The target is inosine-5'-monophosphate dehydrogenase from Pseudomonas.

Target sequence: MLKSVQVRDYMTHHQVTFRPETDLFLAIGRLLEHRLSGAPVVDAQGHLLGMLSESDCLRGILSGAYYDAVGGVVGACMQAQLDSVSPDEDVVDVCQRLLREQREALPVVERGVLVGVLSRRDALRAIKAFAQHDASRLA

Starting nanobody, numbered sequentially along the chain: QVQLQESGGGLVQAGGSLRLSCAASGNTSSLNNMGWYRQAPGKEREFVAAILYDGRAFYADSVKGRFTISRDNAKNTVYLQMNSLKPEDTAVYYCASVNNGYWGQGTQVTVSS

Here is the predicted structure of the unmutated complex.
Amino acid sequence: MLKSVQVRDYMTHHQVTFRPETDLFLAIGRLLEHRLSGAPVVDAQGHLLGMLSESDCLRGILSGAYYDAVGGVVGACMQAQLDSVSPDEDVVDVCQRLLREQREALPVVERGVLVGVLSRRDALRAIKAFAQHDASRLA
Amino acid sequence: QVQLQESGGGLVQAGGSLRLSCAASGNTSSLNNMGWYRQAPGKEREFVAAILYDGRAFYADSVKGRFTISRDNAKNTVYLQMNSLKPEDTAVYYCASVNNGYWGQGTQVTVSS
């Protein structure tokens, strides 16, 4: 019996994304409102430009506070050099990558366009599904 | 460490132009996002423009269409071309790599009416 192992079957379709021009304080507010540790940053066509994390926001704010700086845009503070994954990749391999690289999430990209995010929570859901699948076969 | 050194500031009449430069020295292997900020007397430092390593640029609304940020990655230098300058553009301009925590010492731009 075959169980899907593709990232596309376990990834979360992103709910919150940012544009690089988004005001940093507005982005922080949205992360807090949605209880997110980060979100993808995309252009007008949905191409992935980066990821903005809570750590990126803190770093941007604290660096600016030392120089009495206020504000900024997501694009200046985000991580623009990205590792991403394909929706067709093996989800177990991607879960191992999350652990190895100590990442909270990886953006899922197809032809440069953001199609989802695989978070640690998504990875746990996938592992649970595999365990349930194996147990049902033994019954 | 990285040091950022701004240059190109000065006095200019309204409607004029200036080009600022920001030379990065030292060695960080990953200066990516670079930006310009400015601080007028009695005001907080505000965002002006940012540029990614691949050249995509973003601007504050107050400078769109008048200012252009660019970079020469081979020289580790970022530029700000400021056209159609207004008295309200008067400020100290700072170069920064905000996501790495590096800031320059600033260069004064004064626009007379």
């Amino acid at each position: 019996m075959l169980k899907s192992v593709q990232v596309r079957d376990y990834m979360t379709h992103h709910q919150v994304t940012f544009r690089p021009e988004t005001d940093l304080f507005l982005a922080i507010g949205r992360l807090l409102e949605h209880r997110l540790s980060g979100a993808p940053v995309v252009d007008a066509q949905g191409h992935l430009l980066g990821m903005l994390s809570e750590s990126d926001c803190l770093r941007g704010i604290l660096s600016g506070a030392y120089y009495d700086a206020v504000g900024g845009v997501v694009g200046a503070c985000m991580q623009a050099q990205l590792d991403s994954v394909s929706p067709d990749e093996d989800v177990v391999d991607v879960c191992q990558r999350l652990l190895r690289e100590q990442r909270e999430a990886l953006p899922v990209v197809e032809r440069g366009v953001l199609v989802g995010v695989l978070s640690r929570r998504d990875a746990l859901r996938a592992i649970k599904a595999f365990a349930q699948h194996d147990a049902s076969r033994l019954a | 460490q990285v040091q950022l050194q701004e240059s190109g500031g000065g006095l200019v009449q309204a409607g004029g132009s200036l080009r600022l430069s920001c030379a990065a020295s030292g060695n960080t292997s990953s200066l990516n996002n670079m930006g310009w900020y400015r601080q007028a007397p009695g005001k907080e430092r505000e965002f002006v423009a940012a540029i990614l390593y691949d050249g995509r640029a973003f601007y504050a609304d107050s400078v769109k269409g008048r200012f252009t940020i660019s970079r020469d990655n081979a020289k580790n230098t970022v530029y700000l071309q400021m056209n159609s300058l207004k008295p309200e553009d008067t400020a100290v301009y700072y170069c920064a790599s905000v996501n790495n925590g590096y800031w320059g010492q600033g260069t004064q731009v004064t626009v007379s009416s």

Every structure and binding outcome here comes from computational prediction, with nothing measured.

The first trial was p.Phe58His/p.Asn99Gln. The nanobody's Phe58, in CDR2, rested against target Pro20 and Glu21, while its Asn99, in CDR3, touched target Cys77 and hydrogen-bonded to the Met78 backbone. Predicted binding was much weaker. No reliable complex emerged, so neither swap could be singled out.

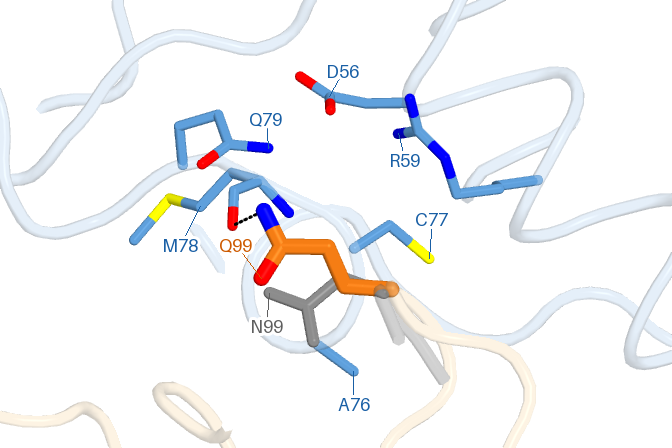
The p.Asn99Gln swap near target Cys77 and Met78, with the old side chain gray, the new one orange and target residues blue. Each close-up shows one of several predicted models, with close polar atoms joined by dashes; the discussion ignores those that don't recur across predictions.

Trial 2, p.Asn99Tyr/p.Gly101His, changed the same asparagine and a CDR3 glycine that grazed target Ser63. The pair was predicted to weaken binding. The nanobody's placement became uncertain, perhaps because these rings were hard to accommodate together.

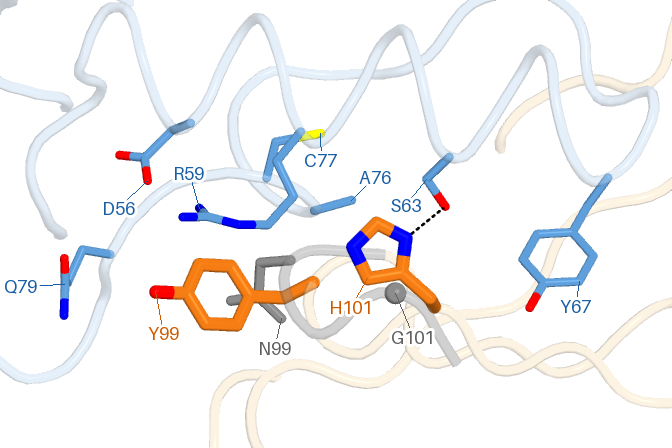
The p.Asn99Tyr/p.Gly101His swaps with target Ser63, Tyr67 and Cys77.

Next came p.Leu52Tyr/p.Val98Ile. Leu52 in CDR2 lay against target Met78 and Ala80, and Val98 in CDR3 against target Gly60. Predicted binding was sharply reduced, with no dependable pose. Both swaps added bulk, so crowding was a possible cause.

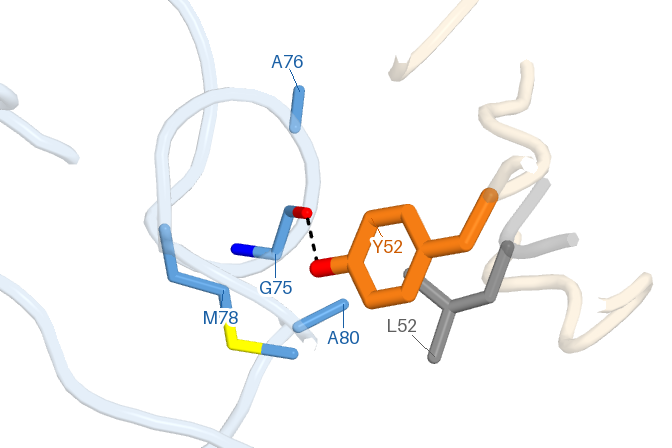
The p.Leu52Tyr swap beside target Met78 and Ala80.

Trial 4, p.Phe58Trp/p.Asn99Tyr, returned to the ring on target Pro20 and Glu21 and the asparagine by target Cys77 and Met78. Predicted binding was improved, and this became the working design. Trp58 kept the old contacts and reached target Gly75 and Met78. Tyr99 lay along target Arg59, Met78 and Gln79, its backbone hydrogen-bonding to that of Ala76. The broader rings probably covered more surface, outweighing losses such as the hydrogen bond from nanobody Trp103 to target Ser63. Since Tyr99 also appeared in trial 2, the accompanying swap evidently mattered.

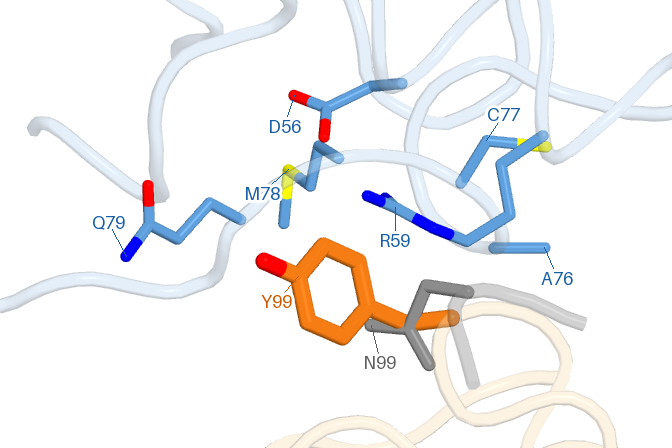
The p.Asn99Tyr swap among target Arg59, Ala76, Met78 and Gln79.

In trial 5, p.Asn33Ser/p.Trp58Arg replaced that tryptophan and a CDR1 asparagine that hydrogen-bonded to the backbone of target Gly75 and Met78. This was predicted to be strongly deleterious. The complex could not be placed reliably; serine may have been too short, or arginine a poor substitute for a broad ring.

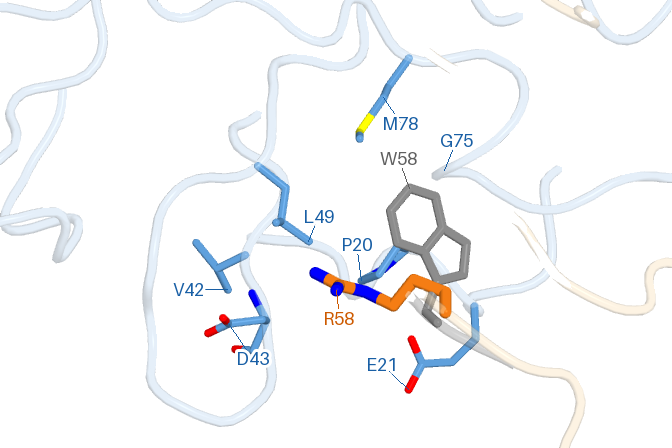
The p.Trp58Arg swap, overlaid on the working design's pose, near target Pro20, Glu21 and Met78.

Trial 6 was p.Trp58Phe/p.Gly101Asn. Trp58 spanned the target from Pro20 to Met78, and Gly101's backbone now hydrogen-bonded to target Tyr67. Predicted binding was weaker. Asn101 bonded to target Ser63 instead, Phe58 touched only Pro20 and Glu21, and Tyr99 lost its backbone bond to target Ala76. The new polar contact apparently did not make up for these losses.

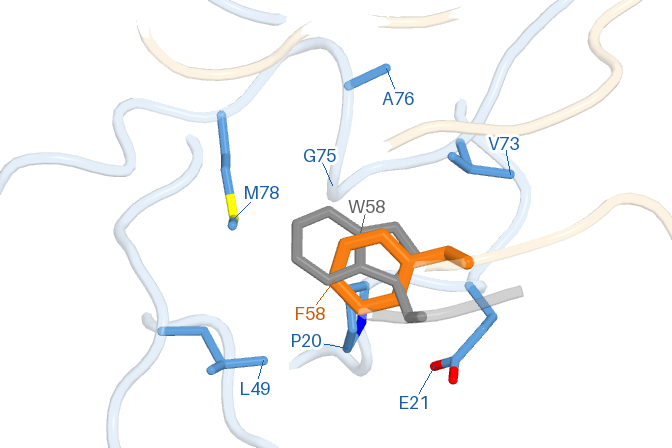
The p.Trp58Phe swap with target Pro20, Glu21, Gly75 and Met78.

Trial 7, p.Leu52Asp/p.Tyr59Phe, altered lightly engaged CDR2 residues: Leu52 now only brushed target Leu49, Met78 and Ala80, and Tyr59 skimmed target Glu21. Predicted binding was greatly reduced. No trustworthy pose remained, plausibly because aspartate brought a charge to a greasy patch.

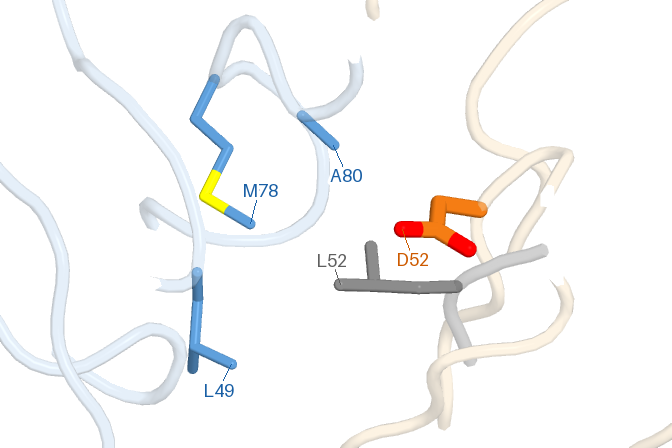
The p.Leu52Asp swap facing target Leu49, Met78 and Ala80.

With p.Asn33Thr/p.Trp58Ile/p.Tyr99Met, trial 8 changed the nanobody residues gathered around target Met78, which Asn33 hydrogen-bonded to and both rings touched. The combination was predicted to weaken binding. Thr33 made only glancing contact with target Gly75 and Ala76, Ile58 kept just Pro20 and Gly75, and Met99 settled on Cys77. Lost backbone hydrogen bonds and thinner packing were the likely causes.

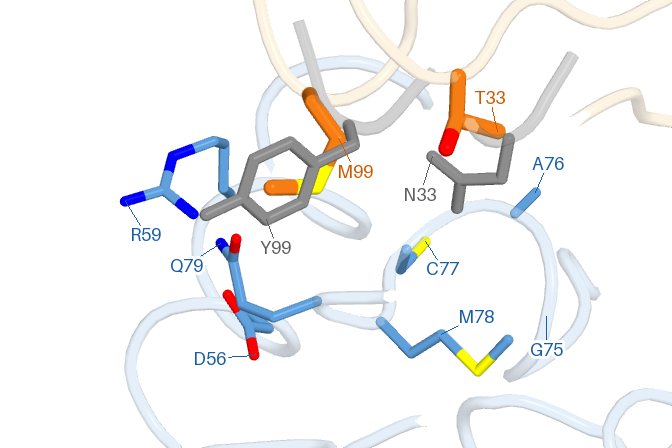
The p.Asn33Thr/p.Tyr99Met swaps around target Gly75, Ala76, Cys77 and Met78.

Trial 9, p.Trp58Val/p.Val98Gln, involved the tryptophan over target Pro20 and the valine that now sat on target Ala76. Predicted binding was far weaker, and the docking was unresolved. Shrinking one nonpolar side chain and making another polar may have removed too much hydrophobic contact.

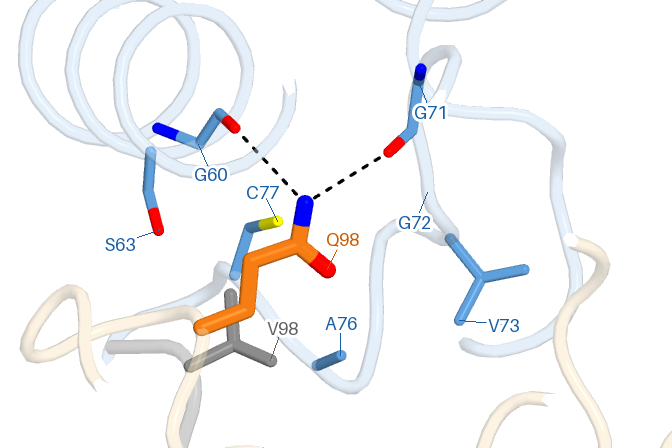
The p.Val98Gln swap near target Gly60, Ala76 and Cys77.

Trial 10 was p.Asn33Gln/p.Tyr99Arg. Asn33 bonded to the backbone of target Gly75 and Met78, while Tyr99 lay along Arg59, Met78 and Gln79. The pair was predicted to strengthen binding greatly and became the working design. The longer Gln33 kept those bonds and added one to the backbone of target Ala76. Arg99 formed a salt bridge with target Asp56 and a hydrogen bond to the Cys77 backbone, while still packing against Met78 and Gln79. Reach and charge pairing seemed to outweigh repulsion from nearby target Arg59, though the credit could not be divided between the swaps.

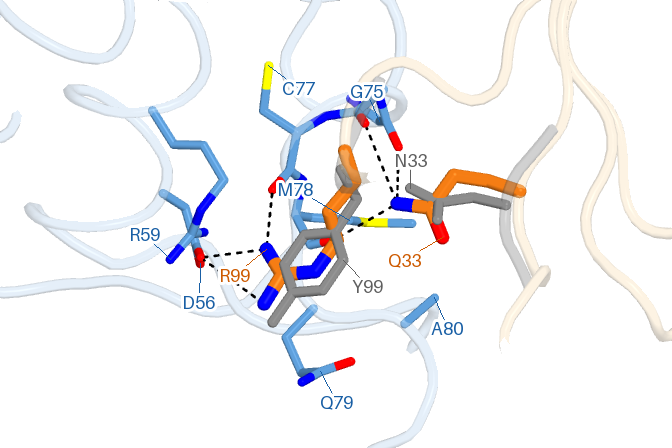
The p.Asn33Gln/p.Tyr99Arg swaps with target Asp56, Arg59 and Gly75 through Met78.

In trial 11, p.Trp58Asp/p.Arg99Tyr exchanged the ring on target Pro20 and Glu21 and the arginine paired with target Asp56. Predicted binding was severely reduced, leaving no credible pose. Tyr99 had been tolerated before, which cast suspicion on an acid beside target Glu21, although giving up the salt bridge probably hurt too.

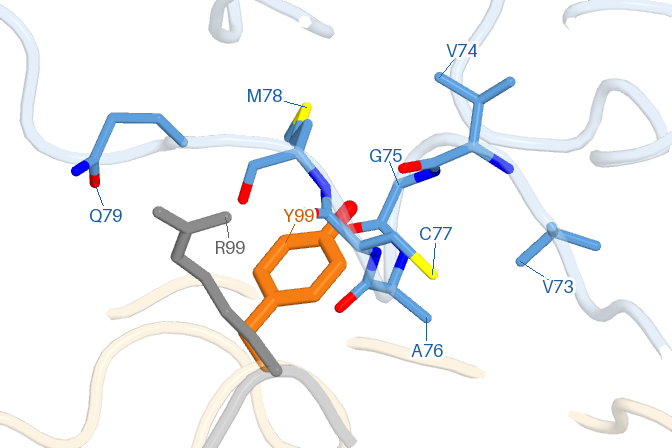
The p.Arg99Tyr swap, overlaid on the working design's pose, near target Ala76, Cys77 and Met78.

Trial 12, p.Asn32Tyr/p.Val98Phe, changed CDR1's Asn32, against target Gln81, and Val98, against target Ala76. It was predicted to be deleterious. Tyr32 additionally reached target Ala80, Phe98 stayed on Ala76, and nanobody Lys64 gained a salt bridge with target Glu21. Gln33 lost its packing on Ala76, but the contacts did not clearly explain the decline.

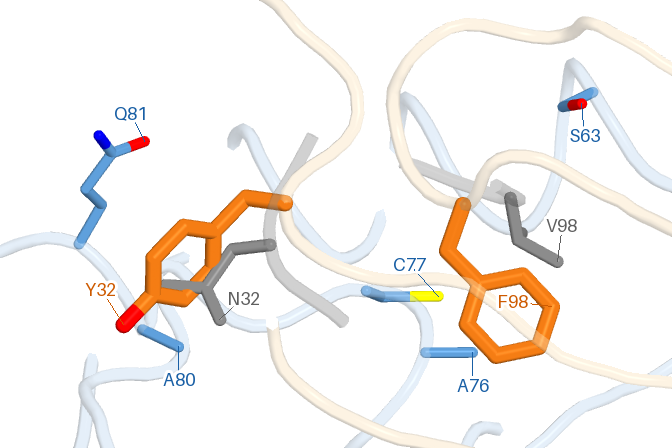
The p.Asn32Tyr/p.Val98Phe swaps with target Ala76, Ala80 and Gln81.

Then came p.Leu52Phe/p.Val98Gly, at the leucine skimming target Leu49, Met78 and Ala80 and the valine on target Ala76. Predicted binding was much weaker, without a settled pose. The ring may have fitted poorly, while glycine would remove packing and could loosen CDR3.

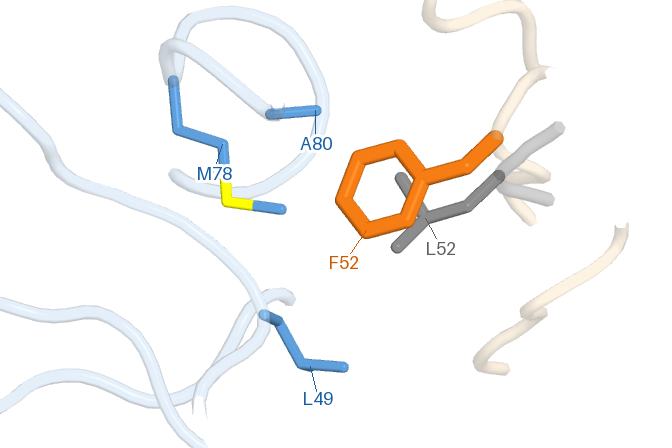
The p.Leu52Phe swap beside target Leu49, Met78 and Ala80.

Trial 14, p.Gln33Ser/p.Trp58Ala/p.Arg99Thr, changed the residues that held the target's Gly75 to Met78 stretch, Pro20 and Asp56, respectively. It was predicted to weaken binding severely. No convincing complex formed, presumably because the shorter side chains could not reach those partners.

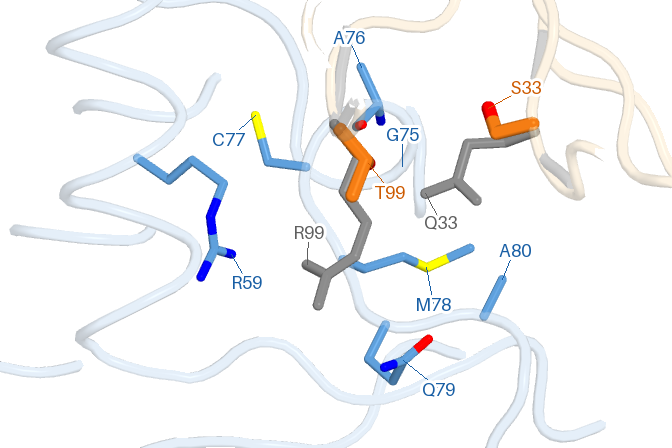
The p.Gln33Ser/p.Arg99Thr swaps, overlaid on the working design's pose, near target Gly75 through Met78.

Trial 15 was p.Tyr53Arg/p.Asp54Asn/p.Arg56Tyr, all in CDR2. Tyr53 and Asp54 had no consistent target contact, while Arg56 touched target Leu49 and hydrogen-bonded to the Leu48 backbone. Predicted binding was stronger, making this the working design. Arg53 and Asn54 remained unengaged, and Tyr56 packed against target Asp43 and Leu49. Nanobody Leu52 regained target Met78, and framework Arg45 made a backbone hydrogen bond with target Asp68, although nanobody Glu44 came close to that same acid. Better packing by Tyr56 was a plausible reason, but its effect was not isolated.

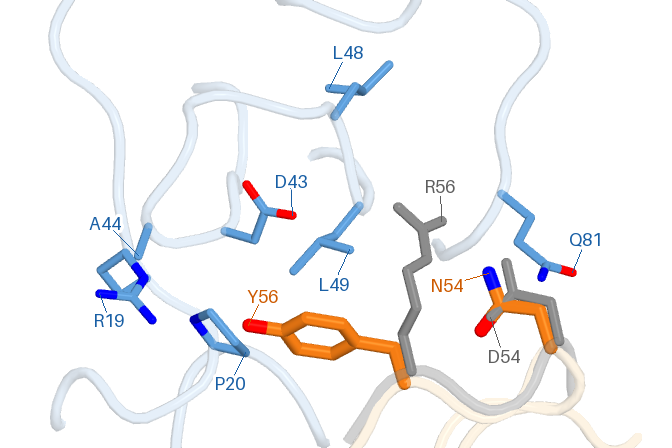
The p.Asp54Asn/p.Arg56Tyr swaps near target Asp43, Leu48 and Leu49.

In trial 16, p.Tyr56Phe/p.Arg99Glu altered the tyrosine on target Asp43 and Leu49 and the arginine bridging to target Asp56. This was predicted to be highly deleterious, and the pose became unreliable. Putting a negative charge near Asp56 seemed a likelier cause than losing the hydroxyl.

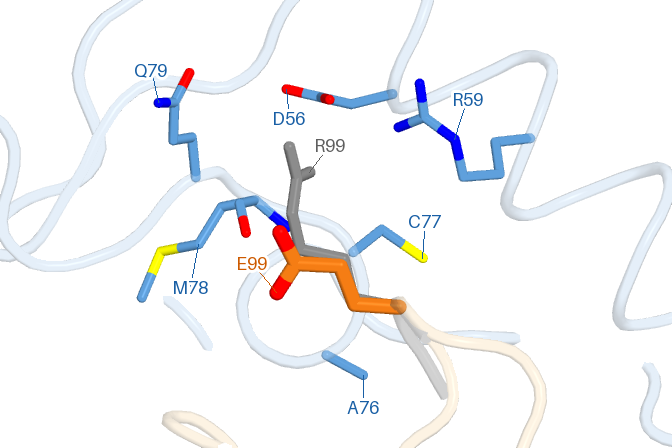
The p.Arg99Glu swap, overlaid on the working design's pose, near target Asp56 and Arg59.

Trial 17 was p.Leu52Phe/p.Trp58Met. Leu52 sat against target Leu49 and Met78, while Trp58 covered Pro20, Glu21 and Gly75 and now hydrogen-bonded to the Pro20 backbone. Predicted binding was sharply reduced, with no secure placement. Both replacements were hydrophobic, suggesting that shape, and perhaps the indole's hydrogen bond, also mattered.

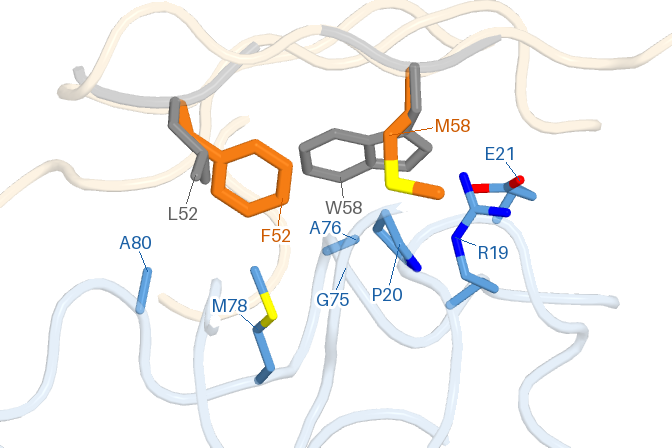
The p.Leu52Phe/p.Trp58Met swaps, overlaid on the working design's pose, with target Pro20, Glu21 and Met78.

Trial 18, p.Leu52Ala/p.Tyr59Ile, changed that leucine on target Leu49 and Met78 and the tyrosine grazing target Glu21. Predicted binding was far weaker. Neither new residue held a target contact, and the hydrogen bonds from Trp58 to target Pro20 and Arg45 to target Asp68 disappeared. The original residues may have helped position their neighbors.

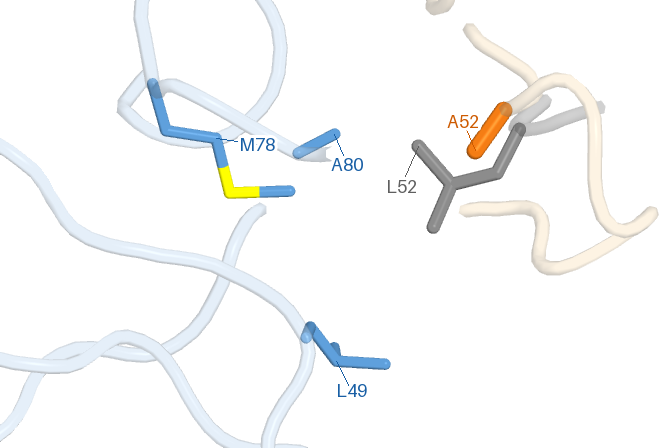
The p.Leu52Ala swap facing target Leu49, Met78 and Ala80.

The best design overall came from trial 15 and carried p.Asn33Gln/p.Tyr53Arg/p.Asp54Asn/p.Arg56Tyr/p.Phe58Trp/p.Asn99Arg. Its predicted binding was much stronger than that of the starting nanobody, with a confidently modelled interface.

Final sequence: QVQLQESGGGLVQAGGSLRLSCAASGNTSSLNQMGWYRQAPGKEREFVAAILRNGYAWYADSVKGRFTISRDNAKNTVYLQMNSLKPEDTAVYYCASVRNGYWGQGTQVTVSS

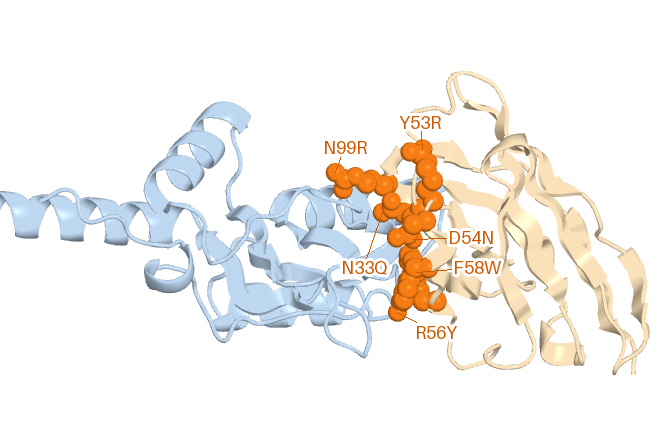
The final complex, with the target pale blue, the nanobody pale orange and the side chains that differ from the start as orange spheres.

For this target, the predictions favored long polar side chains that could reach the backbone from Gly75 to Met78: glutamine at nanobody position 33, and arginine at 99, which also paired with target Asp56. They favored tryptophan at 58 over target Pro20 and Glu21, tyrosine at 56 against target Asp43 and Leu49, and leucine at 52 against target Leu49 and Met78. Small residues were preferred at 98 and 101, with valine on target Ala76 and glycine by Tyr67, while framework Gln39, Arg45, Phe47 and Trp103 contacted the target between Tyr67 and Val73. The predictions disfavored designs with acids at nanobody positions 52, 58 or 99, shorter side chains at 33 or 58, or any tested replacement of Leu52, Val98 or Gly101. Because swaps always came in combination, each of these preferences remained an inference.